Side-chain replacements in a nanobody against an HTH IS408-type domain-containing protein

The target was an HTH IS408-type domain-containing protein from Eubacteriales: MVNYREILRLNSLNYTQRQIAASVHSSRNTIREVLEVAAKAGIEWPLDEAATNEVLLATFYPGWNCQ

The starting nanobody, numbered sequentially like the target, was: DVQLVESGGGLVQAGGSLRVSCAASGRTYTLVGMGWFRQAPGKEREFVAAINLFTANIYYADSVKGRFTISRDSAKNTVYLQMNSLKPEDTAVYYCAAARKFPKDLVRRLSLYDYWGQGTQVTVSS

Predicted structure:
């Protein structure tokens, strides 16, 4: 699973998307997409503890688990 | 679809307290913010309070700061509004609202909210 929380945390510390991609072992395209979706939704660091990676996945990509 | 159901309204004397609740059901994983608006007879619907479900940031109208408290139970997708030191001017129908996007500069705007409850009446007698 993509580490959405870590992506948002590192972005709040002004790491570049390339640096974030290397740190969380995801593509730069994935980082860019996650940061765009989060910004549009008003989801930014710091996050409440209840906003787990599972919750963030469901919010960023509604319908992914819809069955 | 998201459905919002308010409860807990009623009649209370000035200076009293009341707690209203809003339960969200359906595709609740799409929601980023929830809040409360109110509408007194002959007046426009106005912002009362809101909470960002991911950051826990809380917003209040100036008229209710220090008297009203918004909170949530993330496990139950339920938001509460504790209303203390109630005044007759707080008399209104209180509407729960929810939004799929919740930028902080727009949280007080009616147009930001995608889903609305049917409302619960709060009446404060003198």
């Amino acid at each position: 699973m993509v580490n959405y929380r870590e992506i948002l945390r590192l972005n709040s510390l002004n790491y570049t998307q390339r640096q974030i991609a290397a740190s969380v072992h995801s593509s730069r395209n994935t980082i860019r997409e996650v940061l765009e979706v989060a910004a549009k939704a008003g989801i930014e660091w710091p996050l409440d503890e209840a906003a787990t990676n599972e919750v963030l996945l469901a919010t960023f990509y509604p319908g992914w688990n819809c069955q | 679809d998201v459905q919002l159901v308010e409860s807990g309204g009623g009649l209370v004397q000035a200076g009293g307290s009341l707690r209203v609740s809003c339960a969200a059901s359906g595709r609740t994983y799409t929601l980023v913010g929830m809040g409360w608006f109110r509408q007194a007879p002959g007046k426009e619907r106005e912002f009362v309070a809101a909470i960002n479900l991911f950051t826990a940031n809380i917003y209040y109208a100036d008229s209710v700061k220090g008297r009203f408290t918004i909170s949530r139970d993330s496990a139950k997708n339920t938001v509460y509004l504790q209303m203390n030191s109630l005044k007759p001017e707080d008399t209104a129908v209180y509407y729960c609202a929810a939004a799929r996007k919740f930028p902080k500069d727009l949280v007080r705007r009616l147009s930001l909210y995608d889903y609305w409850g049917q409302g619960t009446q709060v009446t404060v007698s003198s």

All structures and outcomes were computed, and none was confirmed by experiment.

The first mutant carried F54->M in CDR2. F54 lay against target I43, A51, V55, L56 and T59, with a backbone hydrogen bond to target D48. The mutant was a better predicted binder and became the reference. M54 kept all but the L56 contact, and its flexible chain probably fitted this largely nonpolar patch more easily than a rigid ring.

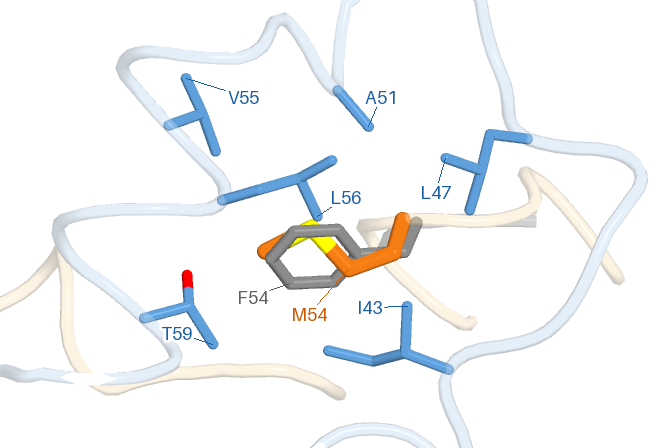
F54->M beside target I43, A51, V55, L56 and T59, with the old side chain gray, the new one orange and the target blue. In every panel, a dashed line is a polar contact in that particular model; the text follows the consensus of the predictions, so the two can differ.

Y29->S/N52->Y altered CDR1 and CDR2 together. Y29 had touched target A58 and made a backbone hydrogen bond to T59, while N52 had hydrogen-bonded to the backbone of target G42. The pair was computed to be strongly unfavorable. No reliable pose emerged, and either the lost bulk at 29 or the missing amide at 52 could have been responsible.

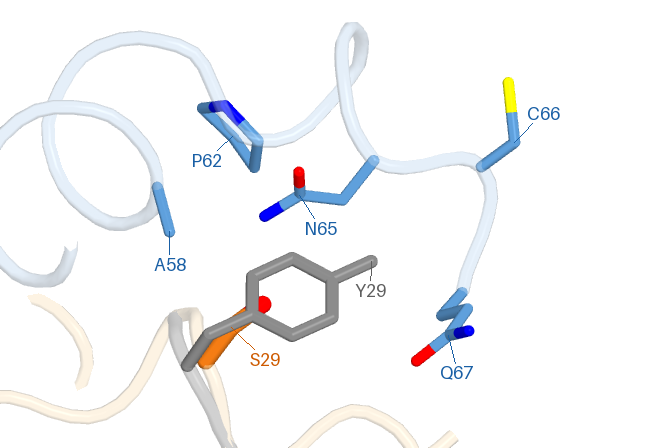
Y29->S, laid onto the earlier pose, near target A58 and P62.

In Y29->M/K101->T, the same tyrosine was replaced along with a CDR3 lysine that rested on target A41. This mutant came out ahead in the prediction and was carried forward. M29 retained the A58 and T59 interactions and also reached target E54 and V55; T101 stayed on A41, and binder M54 lost touch with T59. Broader helix contact by M29 may have helped, although neither replacement was tested alone.

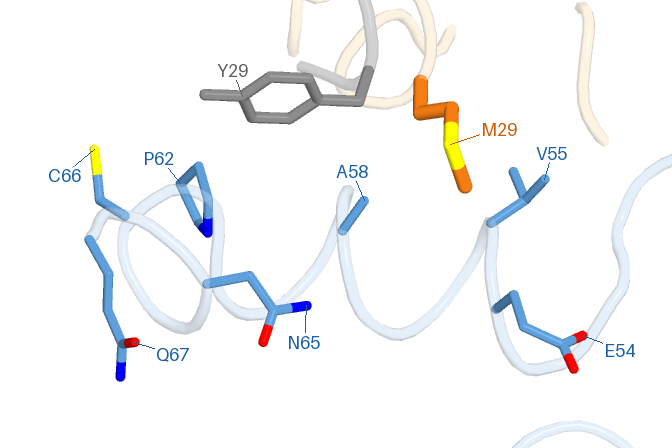
Y29->M near target E54, V55, A58 and P62.

F102->Y added a hydroxyl to a CDR3 residue whose contact was a hydrogen bond between its backbone and that of target A41. The modelled interaction got weaker. That bond persisted, so the contacts did not explain the loss.

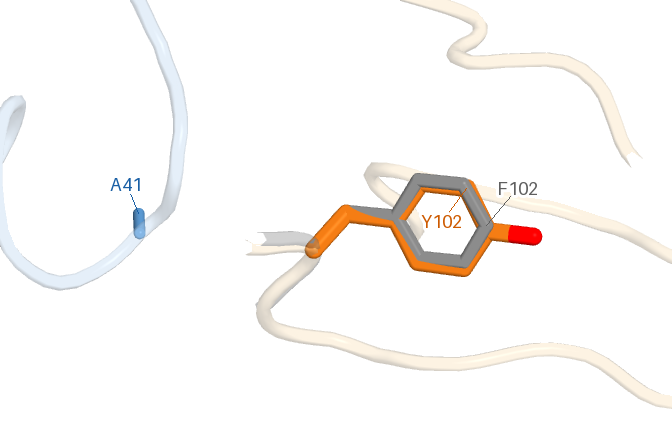
F102->Y beside target A41.

R100->W exchanged a CDR3 arginine that only grazed target T59. The mutant was predicted to bind worse. Tryptophan remained just as marginal to the interface, suggesting that it removed a charge and added bulk without finding a useful surface.

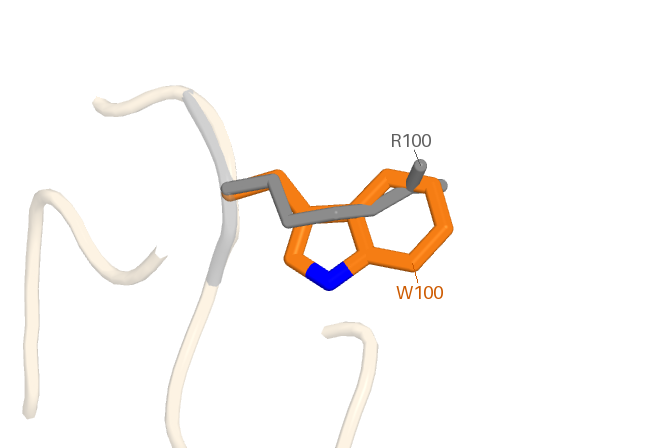
R100->W, with no target residue close enough to be drawn.

P103->E replaced a CDR3 proline in faint contact with target K40, A41 and G42. The result was a much poorer predicted binder, which the model could not place with confidence. Proline may have held the loop in shape for the neighboring bond to A41, or a carboxylate may have been ill suited to the nearby backbone carbonyls.

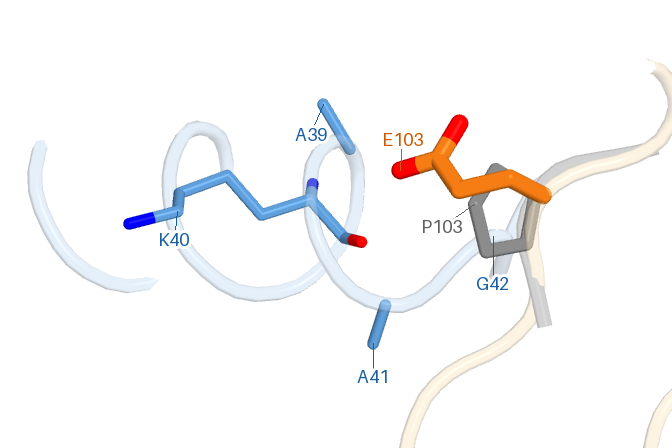
P103->E, laid onto the earlier pose, near target K40, A41 and G42.

F102->A removed the ring from the residue that bonded through its backbone to target A41. The replacement was computed to be favorable, giving a new reference. The hydrogen bond survived. Taken with the tyrosine result, this suggested that an aromatic group was unnecessary here and that a small side chain let the loop settle more easily.

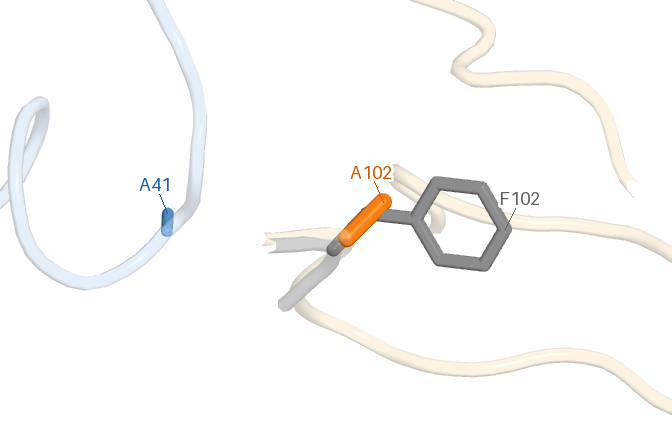
F102->A beside target A41.

N52->L changed the asparagine that hydrogen-bonded to the backbone of target G42. The mutant fell far behind in the prediction and had no dependable pose. Leucine is similar in size but cannot make that side-chain bond, so the polar amide was probably essential, consistent with the earlier mutant containing Y52.

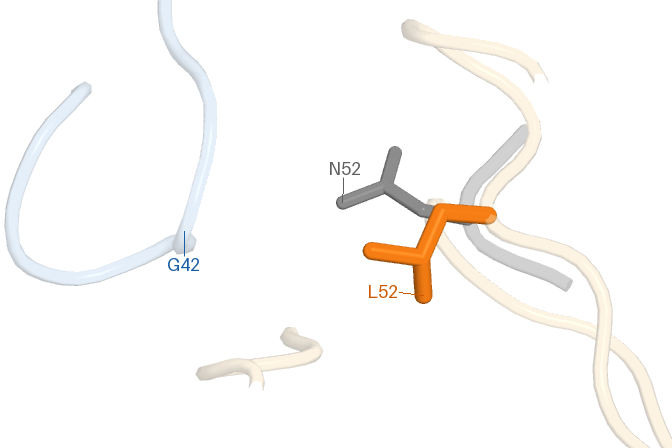
N52->L beside target G42.

V32->I/R100->I combined a CDR1 replacement, at a valine lying against target I43, with another at the arginine skirting target T59. The modelled interaction got much weaker. I32 kept I43 and added T59, whereas I100 had no consistent target contact. Crowding at 32 or loss of the arginine could each have contributed, but their effects were not separated.

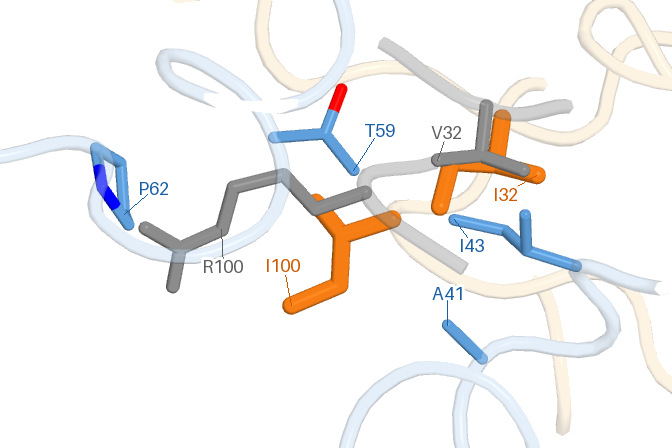
V32->I/R100->I near target A41, I43, T59 and P62.

T55->A shortened a CDR2 threonine that brushed target G42, E44, P46 and D48. This mutant was predicted to bind far worse. Alanine no longer reached G42, and a new salt bridge between binder K104 and target E44 did not compensate. Such light contacts hardly accounted for the loss; threonine may have supported the local loop shape.

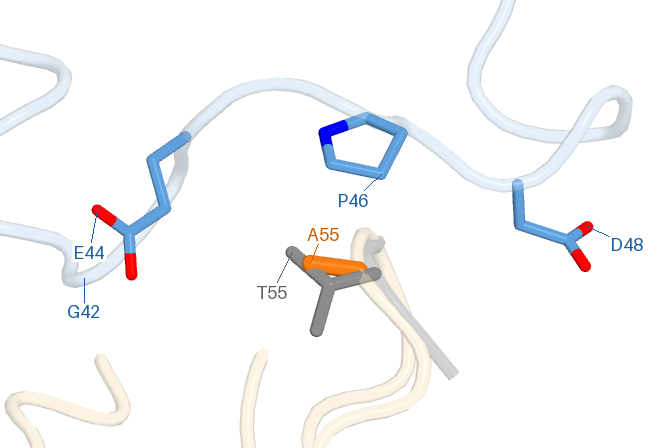
T55->A near target G42, E44, P46 and D48.

A56->S introduced a hydroxyl into a CDR2 residue resting against target D48. Predicted binding was essentially unchanged, and the reference kept alanine. Serine hydrogen-bonded to D48, but the benefit may have been offset by the cost of displacing water from both groups.

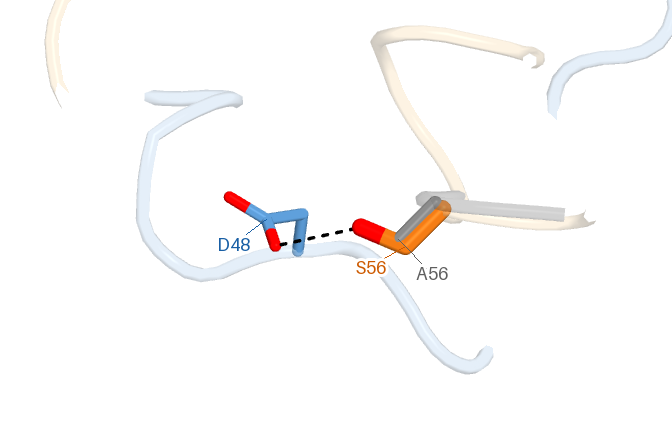
A56->S beside target D48.

T55->I returned to the threonine at the edge of the target loop spanning G42 to D48. The mutant came out about level in the prediction and was not adopted. Isoleucine preserved the light contacts and also grazed target L47. Since it was tolerated and alanine was not, bulk or branching near the backbone appeared to matter more than the hydroxyl.

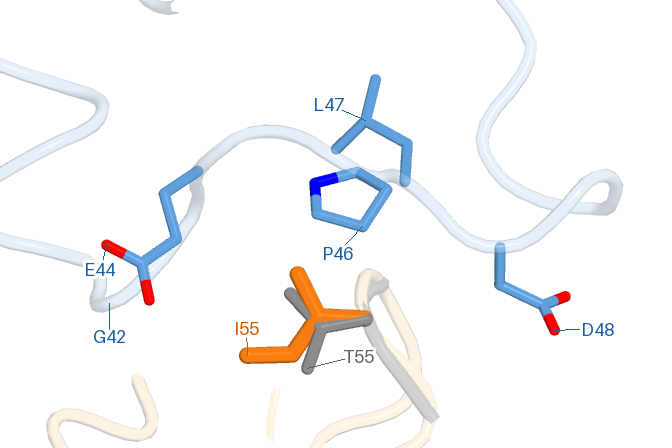
T55->I near target G42, E44, P46, L47 and D48.

M29->Y/T30->K changed adjacent CDR1 residues. M29 had lain along target E54, V55 and A58, and T30 against target P62. The pair was computed to be unfavorable. Y29 kept A58 and the backbone bond to T59 but traded E54 and V55 for P62, while K30 made no lasting contact. Lost packing at either position could have explained the decline.

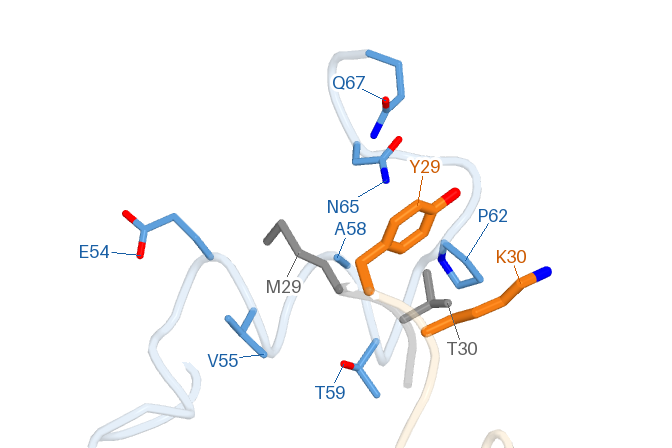
M29->Y/T30->K near target E54, V55, A58, T59 and P62.

M54->L replaced the methionine nestled against target I43, A51 and V55. The mutant was a poorer predicted binder. Leucine kept I43, A51 and the backbone bond to D48 but lost V55, although binder P103 gained contact with target A41. The shorter, branched chain probably could not span the patch.

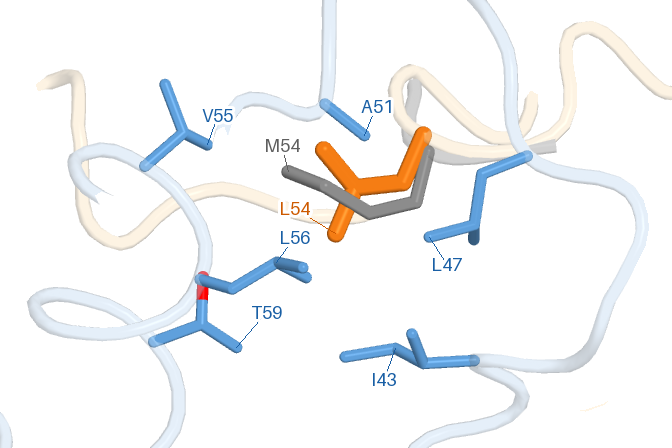
M54->L near target I43, A51 and V55.

M54->F restored the original residue at that same patch, now in the presence of M29, T101 and A102. The modelled interaction became far weaker. Phenylalanine kept methionine's contacts and regained target L56 and T59, so touching more of the target was not sufficient. As in the first mutant, fit and flexibility seemed to count for more.

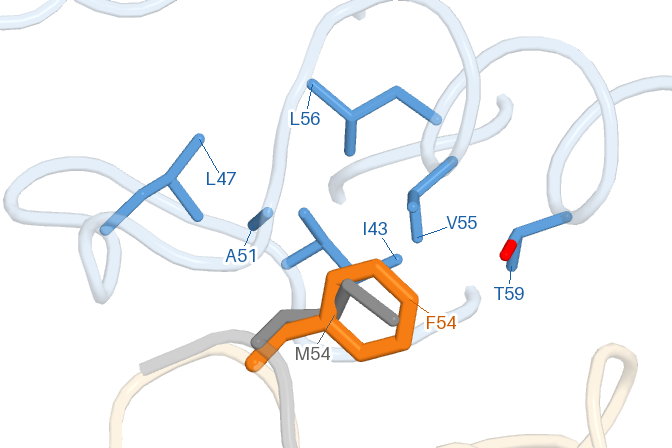
M54->F near target I43, A51, V55, L56 and T59.

A102->D placed a charge on the residue whose backbone bonded to target A41. The mutant was predicted to bind much worse, and its position on the target was uncertain. A carboxylate close to the target backbone may have been repelled or poorly hydrated, as was also possible for E103.

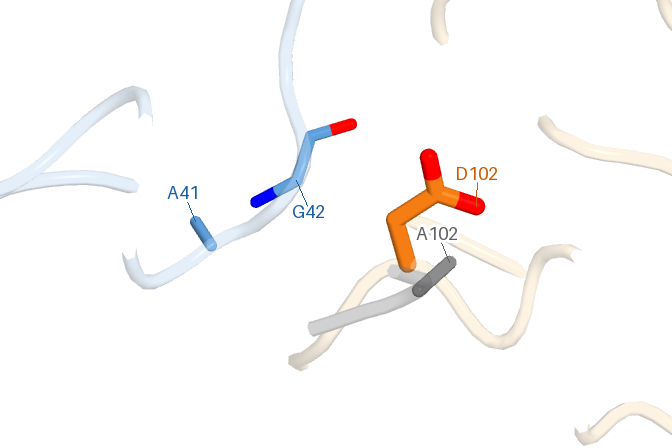
A102->D near target A41 and G42.

The best design overall carried Y29->M/F54->M/K101->T/F102->A. It was a far better predicted binder than the starting nanobody, with a confidently modelled interface that also included a hydrogen bond from binder R27 to the backbone of target P62.

Its sequence was: DVQLVESGGGLVQAGGSLRVSCAASGRTMTLVGMGWFRQAPGKEREFVAAINLMTANIYYADSVKGRFTISRDSAKNTVYLQMNSLKPEDTAVYYCAAARTAPKDLVRRLSLYDYWGQGTQVTVSS

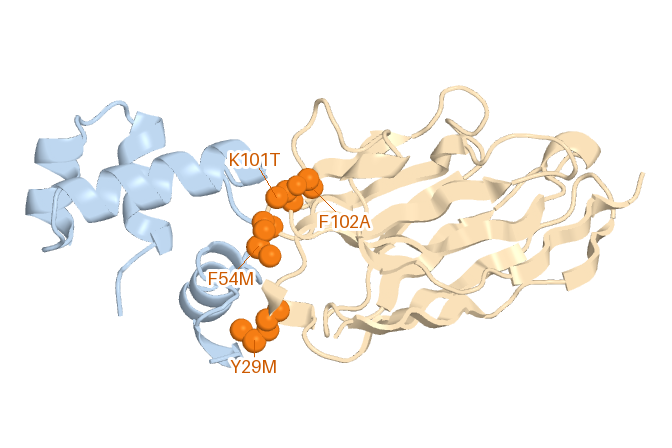
The final complex, with the target pale blue, the binder pale orange and the side chains that differ from the start as orange spheres.

Overall, the predictions favored flexible nonpolar side chains against the target's helical surface, combined with hydrogen bonds to its backbone. Methionine suited binder position 54, facing target I43, A51 and V55, better than leucine or phenylalanine. M29 along target E54, V55 and A58 and T101 on target A41 were favored as a pair, while binder V32 and T30 covered target I43 and P62. The polar anchors were the N52 amide to target G42 and backbone bonds from binder positions 29, 54 and 102 to target T59, D48 and A41, respectively.

The predictions also favored a small, uncharged residue at binder position 102, proline at 103, arginine at 100 and a branched threonine or isoleucine at 55, with alanine or serine equally acceptable at 56. They argued against acidic residues at 102 or 103, aromatic rings at 54 or 102, removal of the amide at 52 and shortening of 55 to alanine.